# Side-chain changes in a nanobody against an archaeal GST N-terminal domain-containing protein

The only histidine in the binding site sat in a loop of the target, an archaeal GST N-terminal domain-containing protein. The site also included the adjacent leucine, an acidic helix and a strand bearing nonpolar side chains.

Target sequence: MIILYRFLHCSYCDYVQEFMDEHAIIYEVVLVLKDKKPQEVLSTGGTVPVIKDNGKLISDSSKIIAYLRSNHLAKPA

Starting nanobody (VHH): QVQLQESGGGLVQPGGSLRLSCAASGSSFSRNFVGWYRQVPGKERELVATILDYRSIYFADSARGRFTISRGNAKNTVYLQMNNLKPEDTAVYYCWSYDYRRGGTDTWGQGTQVTVSS

Predicted complex (target, then binder):
């Protein structure tokens, strides 16, 4: 189960979420407040988007997309 | 383009309950963030609650434990159930939708007045 940590108005977050929708990746969303960031956001540098995938945290929208392409799309390595 | 219409506002005594409804027309908001903001005159609008789907629900601290949010069966309606209302809940309540797929677009309803007074 992937969890997307995002701000409400965030274009990089929008891009990651659209990518997951387009590729039928199942996920949940946690909305993050700038003054109440959860440890998942703080431990990766305090920015969003962040995904959590089976305990693994990935930050930065470009790194997130690369991770999802390698691990959650149909093409075997 | 989605159009939003609120209903269910009114005058209620402290401790009472109200159910706000918001109907969408023109297009679907089934994949949008949808929810409710409220505004007291002279202050900025504040987020009260939002829902993406049944697993992705957020409440402001002021609403948590007293309010619930849900979508109708056809996903063209969103509801806010407000229980144990207090005078500080008095505000204009706006239905709101955010479409993250279209470069980030907010859509607002016209607002419905909620007044909590004895």
């Amino acid at each position: 189960m992937i969890i997307l940590y995002r701000f409400l108005h965030c274009s990089y977050c929008d891009y990651v979420q659209e990518f997951m929708d387009e590729h039928a990746i199942i996920y949940e969303v946690v909305l993050v407040l700038k003054d109440k960031k959860p440890q998942e956001v703080l431990s990766t540098g305090g920015t969003v988007p962040v995904i959590k995938d089976n305990g693994k945290l990935i930050s930065d929208s470009s790194k997130i997309i690369a991770y999802l392409r390698s691990n959650h799309l149909a093409k075997p390595a | 383009q989605v159009q939003l219409q609120e209903s269910g506002g009114g005058l209620v005594q402290p401790g009472g309950s109200l159910r706000l409804s918001c109907a969408a027309s023109g297009s679907s908001f089934s994949r949008n963030f949808v929810g409710w903001y409220r505004q007291v005159p002279g202050k900025e609008r504040e987020l009260v609650a939002t829902i993406l789907d049944y697993r992705s629900i957020y409440f402001a601290d002021s609403a948590r434990g007293r309010f619930t949010i849900s979508r109708g069966n056809a996903k063209n309606t969103v509801y806010l159930q407000m229980n144990n209302l207090k005078p500080e809940d008095t505000a204009v309540y706006y239905c709101w939708s955010y479409d993250y797929r279209r470069g980030g677009t907010d859509t607002w309803g016209q607002g419905t007045q909620v007044t909590v007074s004895s």

Residues are numbered sequentially along each chain, not by an antibody scheme. Every structure and binding outcome came from prediction, not measurement.

In the starting model, the binder's CDR3 met the target's His9 loop and acidic helix, while CDR2 lay along the strand around target Val29. Each mutant was built on the current lead and compared with it.

## 1. Phenylalanine 33 to leucine

Changing phenylalanine 33 to leucine in CDR1 was predicted to be severely deleterious. The ring had rested against target Arg6, Leu8, Val29 and Leu31, and the mutant could not be placed reliably. Leucine may have been too small to span this largely nonpolar patch.

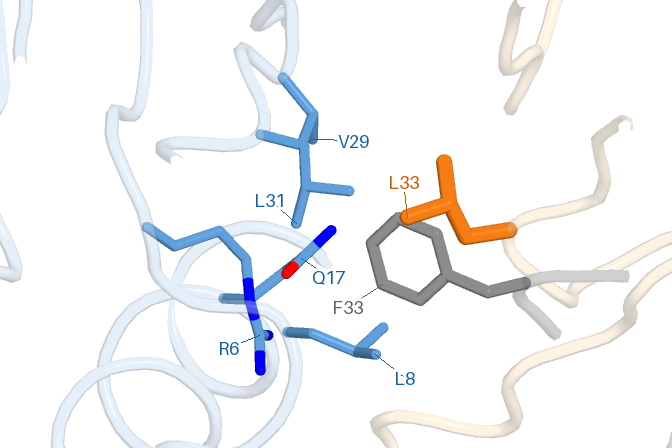
Phenylalanine 33 (gray, old) to leucine (orange, new), with target Arg6, Leu8, Val29 and Leu31 in blue. The close-ups each come from a single predicted structure, whose polar contacts are dashed; the description keeps to bonds found in a majority of the models.

## 2. Tyrosine 100 to phenylalanine, glycine 104 to asparagine

A CDR3 mutant combining tyrosine 100 to phenylalanine with glycine 104 to asparagine was predicted to bind worse. Phe100 still met target Asp14, Gln17 and Glu18 but, lacking a hydroxyl, lost the hydrogen bond to Asp21. Binder position 104 only grazed target Asp14 in either form. The missing bond was a plausible cause, although the changes were not separated.

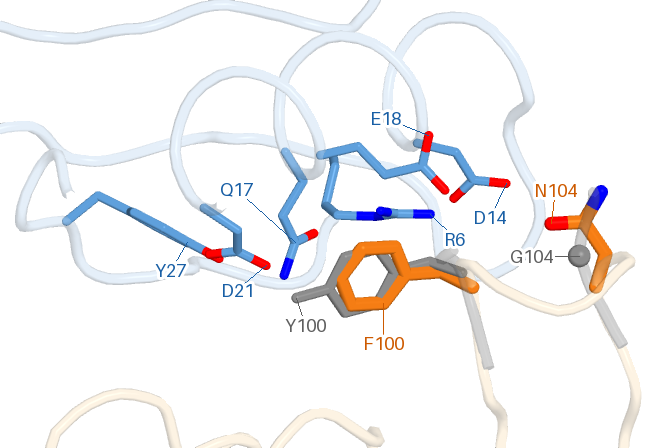
Tyrosine 100 to phenylalanine and glycine 104 to asparagine, with target Asp14, Gln17, Glu18 and Asp21.

## 3. Serine 56 to valine

In CDR2, serine 56 to valine was predicted to be beneficial, and this mutant became the current lead. Serine had touched target Val29 and hydrogen-bonded to its backbone. Valine made no lasting contact, and binder Phe33 lost target Leu31, so the contacts did not explain the gain.

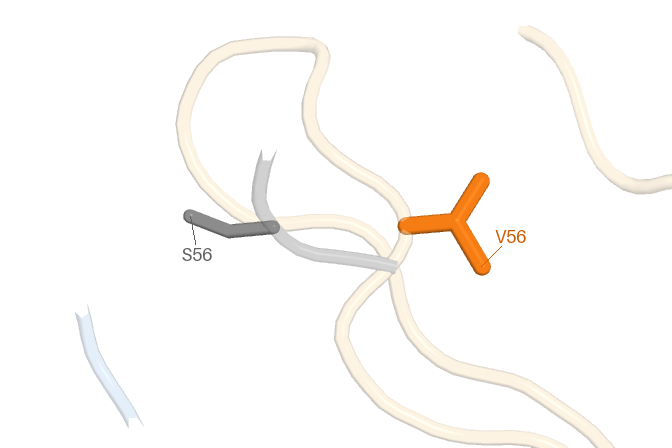
Serine 56 to valine, with the old binder overlaid on the new pose and no target residue near enough to draw.

## 4. Tyrosine 58 to valine, threonine 105 to proline

Together, tyrosine 58 to valine in CDR2 and threonine 105 to proline in CDR3 were predicted to be very harmful. Valine lost the ring's contacts with target Leu31 and Leu33, although binder Ile57 picked up Leu31. Position 105 stayed clear of the target, yet binder Tyr98 and Tyr100 no longer pressed against target Asp14. Lost nonpolar contact, a loop distorted by proline, or both could have been responsible.

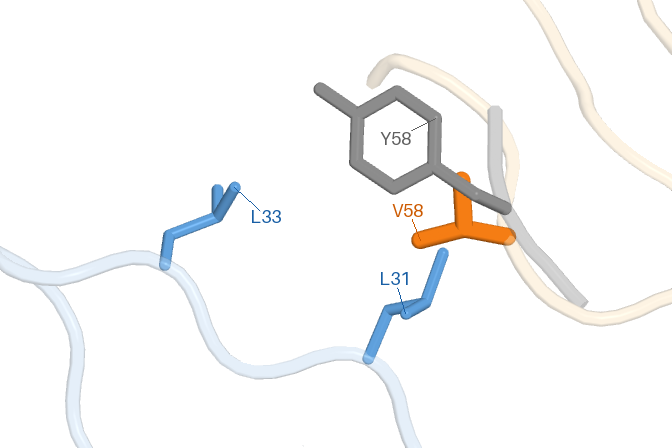
Tyrosine 58 to valine, with target Leu31 and Leu33.

## 5. Valine 56 to serine, tyrosine 100 to arginine

Reverting valine 56 to serine while changing tyrosine 100 to arginine was predicted to be advantageous, and both changes were carried forward. Ser56 regained its hydrogen bond to the target's Val29 backbone. Arg100 kept contact with target Asp14 and Gln17 and formed salt bridges with Glu18 and Asp21, despite the target's positive Arg6 nearby. Binder Arg31 also paired with target Glu18, while binder Phe33 and Leu52 reached target Gln17, the latter through a backbone hydrogen bond.

The new lead differed from the start only by Arg100, which therefore accounted for the predicted gain over that design. Its positive charge probably suited the acidic helix.

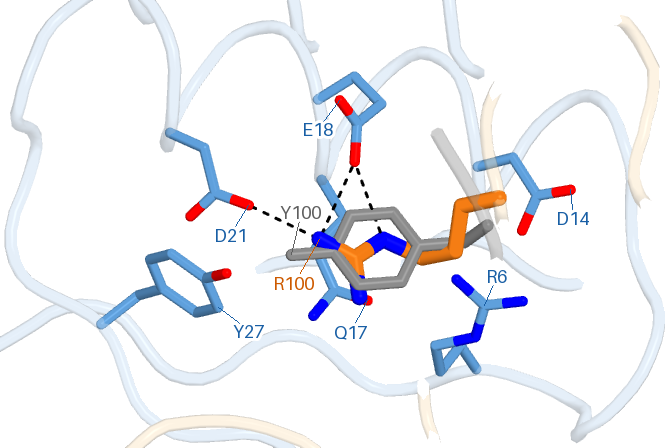
Tyrosine 100 to arginine, with target Arg6, Asp14, Gln17, Glu18 and Asp21.

## 6. Arginine 55 to lysine, tyrosine 98 to leucine

With arginine 55 to lysine in CDR2 and tyrosine 98 to leucine in CDR3, the nanobody was predicted to bind far worse. Arg55 had formed a salt bridge with target Glu28, while Tyr98 had lain against target His9 and hydrogen-bonded to Asp14. No dependable complex emerged. Lysine retains the charge whereas leucine cannot make that hydrogen bond, suggesting, without proving, that position 98 mattered more.

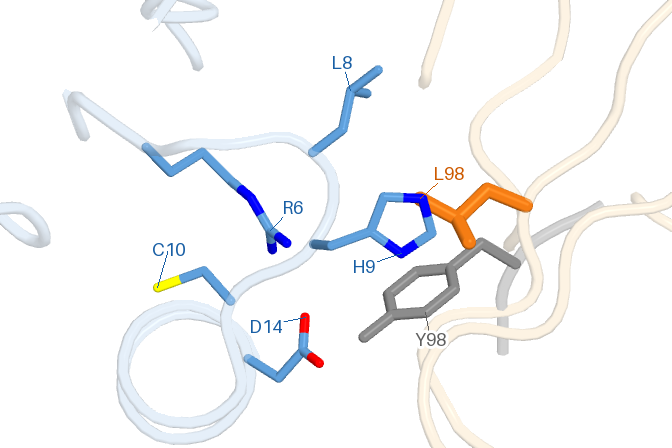
Tyrosine 98 to leucine, with target Leu8, His9 and Asp14.

## 7. Leucine 52 to phenylalanine, tyrosine 98 to leucine

Pairing leucine 52 to phenylalanine in CDR2 with tyrosine 98 to leucine was predicted to be highly damaging. Phe52 kept target Val29 and added Tyr27 but lost the backbone hydrogen bond to Gln17. Leu98 touched target Leu8 and His9 but not Asp14. Binder Arg31 and Phe33 also lost helix contacts, so a looser hold on the helix may explain the result, though neither change was isolated.

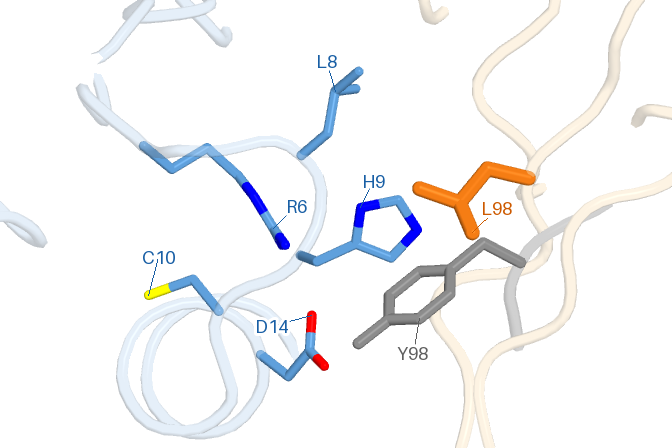
Tyrosine 98 to leucine, with target Arg6, Leu8, His9, Cys10 and Asp14.

## 8. Arginine 100 to histidine

The change of arginine 100 to histidine was predicted to be strongly deleterious. Histidine touched target Asp14 and Gln17 and hydrogen-bonded to Asp21, but the salt bridges disappeared, as did the contacts that binder Arg31, Phe33 and Leu52 had gained in mutant 5. A shorter, mostly uncharged side chain probably complemented the helix less well.

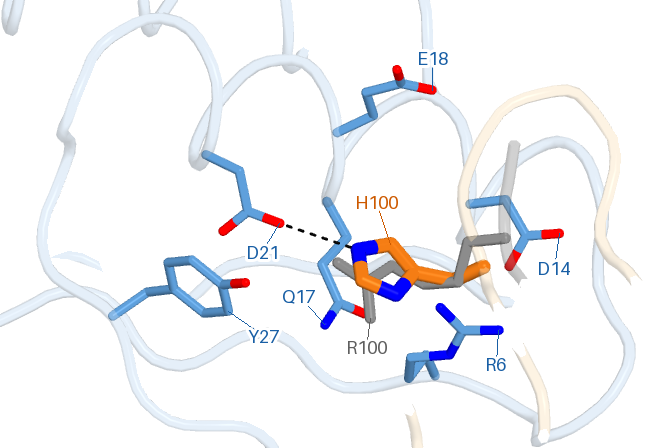
Arginine 100 to histidine, with target Asp14, Gln17, Glu18 and Asp21.

## 9. Aspartate 106 to tyrosine

Much worse binding was predicted for aspartate 106 to tyrosine in CDR3. Aspartate had sat against target His9 and hydrogen-bonded to it, and the mutant gave no trustworthy arrangement. The bulky ring may have broken that pairing or crowded the loop.

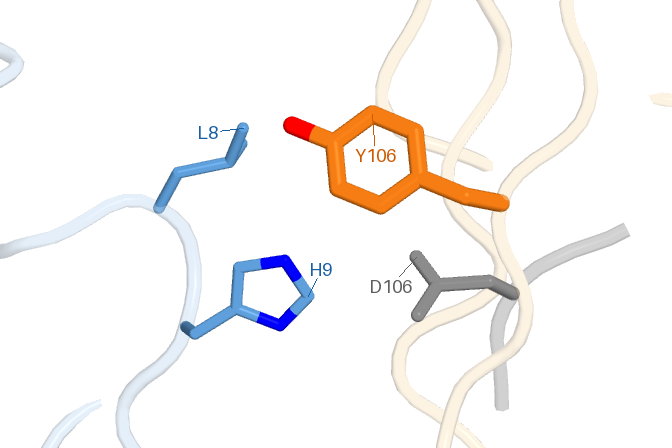
Aspartate 106 to tyrosine, with target Leu8 and His9.

## 10. Tyrosine 58 to phenylalanine

Tyrosine 58 to phenylalanine was predicted to be neutral and was not retained. Tyrosine had touched target Leu31 in the current lead, and phenylalanine reached both Leu31 and Leu33. The hydroxyl appeared dispensable against these nonpolar residues.

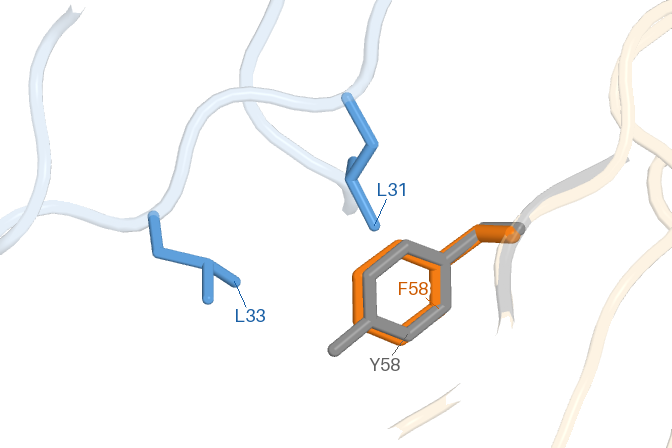
Tyrosine 58 to phenylalanine, with target Leu31 and Leu33.

## 11. Tryptophan 96 to isoleucine

In CDR3, tryptophan 96 to isoleucine was predicted to be very damaging. The indole had leaned on target Leu8, whereas isoleucine found no stable partner. Binder Tyr98 picked up Leu8, but binder Leu52 lost its bond to target Gln17, and binder Asp53 left target Tyr27 and Val29. The large ring may have helped to position the wider interface.

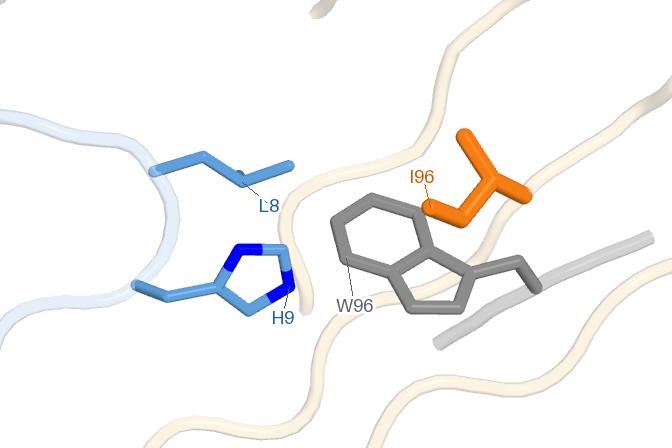
Tryptophan 96 to isoleucine, with target Leu8 and His9.

## 12. Tyrosine 98 to phenylalanine, arginine 101 to serine

Combining tyrosine 98 to phenylalanine with arginine 101 to serine was predicted to be severely harmful. These CDR3 changes removed the hydroxyl available to target Asp14 and a positive side chain that had rested on target Glu18. Either loss could have mattered, and the modelled complex was too uncertain to show new contacts.

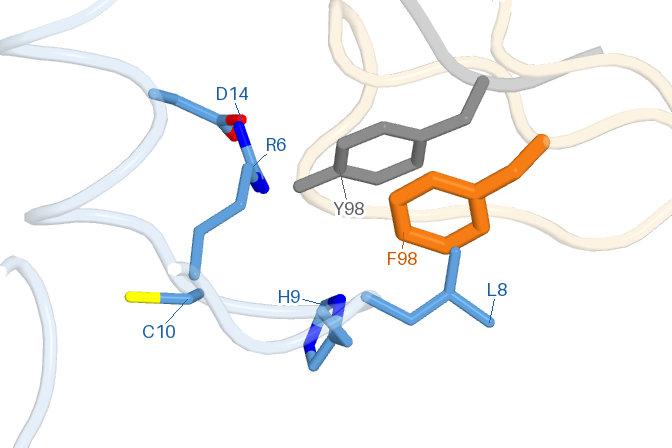
Tyrosine 98 to phenylalanine, with target Leu8, His9 and Asp14.

## 13. Aspartate 53 to asparagine

Changing aspartate 53 to asparagine in CDR2 was predicted to be helpful, giving a new lead. Asparagine preserved the contacts with target Tyr27 and Val29 and added a hydrogen bond to the Tyr27 backbone. Binder Tyr54 also settled against that residue and bonded to its backbone. Unlike a carboxylate, an amide can donate a hydrogen bond, which probably favored this fit.

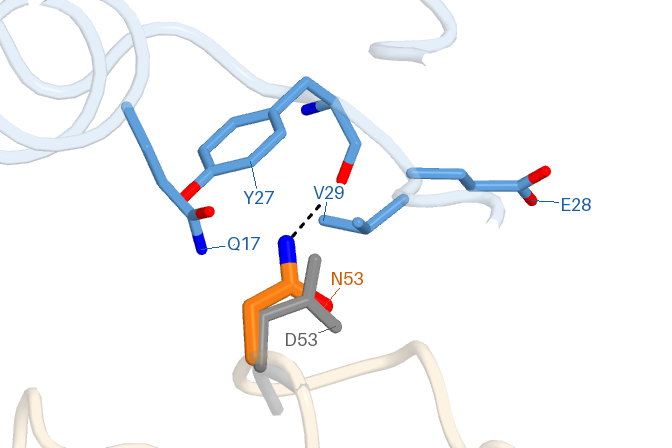
Aspartate 53 to asparagine, with target Tyr27, Glu28 and Val29.

## 14. Asparagine 53 to threonine

The asparagine 53 to threonine mutant was predicted to bind worse. Threonine still touched target Tyr27 and Val29, but the backbone bond vanished along with binder Tyr54's contacts, and binder Arg55 no longer lay against target Glu28. Threonine can also donate a hydrogen bond, so its shorter, branched shape was the likelier problem.

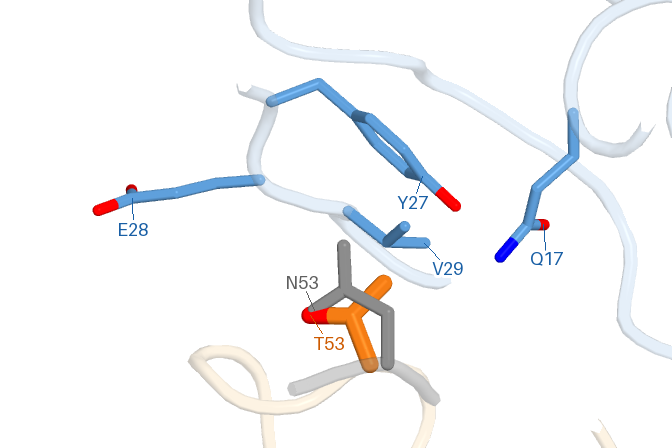
Asparagine 53 to threonine, with target Tyr27, Glu28 and Val29.

## 15. Aspartate 99 to serine, arginine 100 to tyrosine

Aspartate 99 to serine plus arginine 100 to tyrosine was predicted to be highly deleterious. Neither residue at position 99 engaged the target consistently. Tyr100 hydrogen-bonded to target Asp21 but lost Glu18 and the salt bridges. This agreed with a preference for arginine, although an indirect effect of Ser99 remained possible.

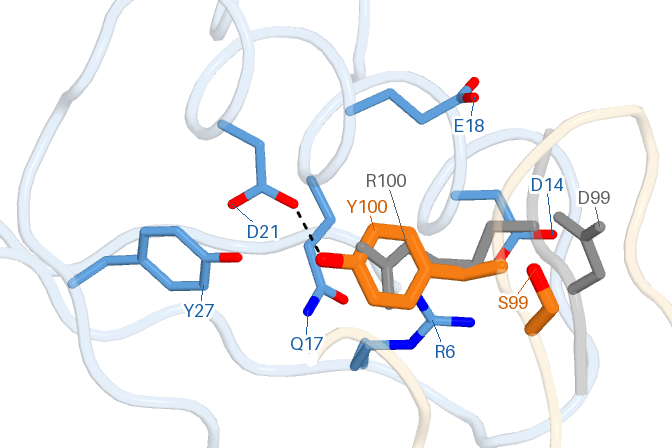
Arginine 100 to tyrosine and aspartate 99 to serine, with target Asp14, Gln17, Glu18 and Asp21.

## 16. Arginine 31 to lysine

In CDR1, arginine 31 to lysine was predicted to be tolerated, with no clear gain, and the current lead was kept. Arginine had formed a salt bridge with target Glu18 and touched Asp21, while lysine held neither. Those contacts apparently added little, perhaps because binder Arg100 already engaged both acids.

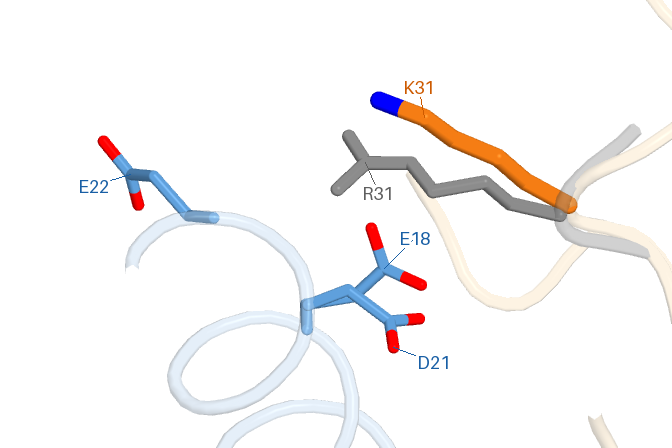
Arginine 31 to lysine, with target Glu18, Asp21 and Glu22.

## The best design and what the target favored

Mutant 13 was the best design, carrying aspartate 53 to asparagine and tyrosine 100 to arginine. It was predicted to bind far better than the start, with a confidently modelled interface.

Final sequence: QVQLQESGGGLVQPGGSLRLSCAASGSSFSRNFVGWYRQVPGKERELVATILNYRSIYFADSARGRFTISRGNAKNTVYLQMNNLKPEDTAVYYCWSYDRRRGGTDTWGQGTQVTVSS

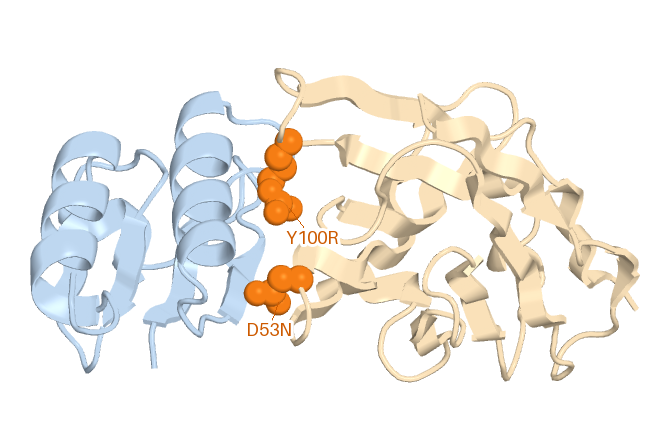
The final complex, with the target pale blue, the binder pale orange and its changed side chains, Asn53 and Arg100, as orange spheres.

The predictions favored a long, positive side chain at binder position 100, facing target Glu18 and Asp21, and an amide at binder position 53 that reached the target's Tyr27 backbone. They also favored keeping the binder's large Phe33 and Trp96 rings against target Leu8, and its Asp106 beside target His9. Binder Tyr98 and a ring at position 58 appeared valuable, although that evidence came from combined changes.

The binder's Ser56 hydrogen bond, Tyr58 hydroxyl and Arg31 salt bridge seemed expendable. The predictions argued against replacing interface rings with smaller aliphatic groups, putting tyrosine at position 106, or stripping CDR3 of the polar groups that met the acidic helix.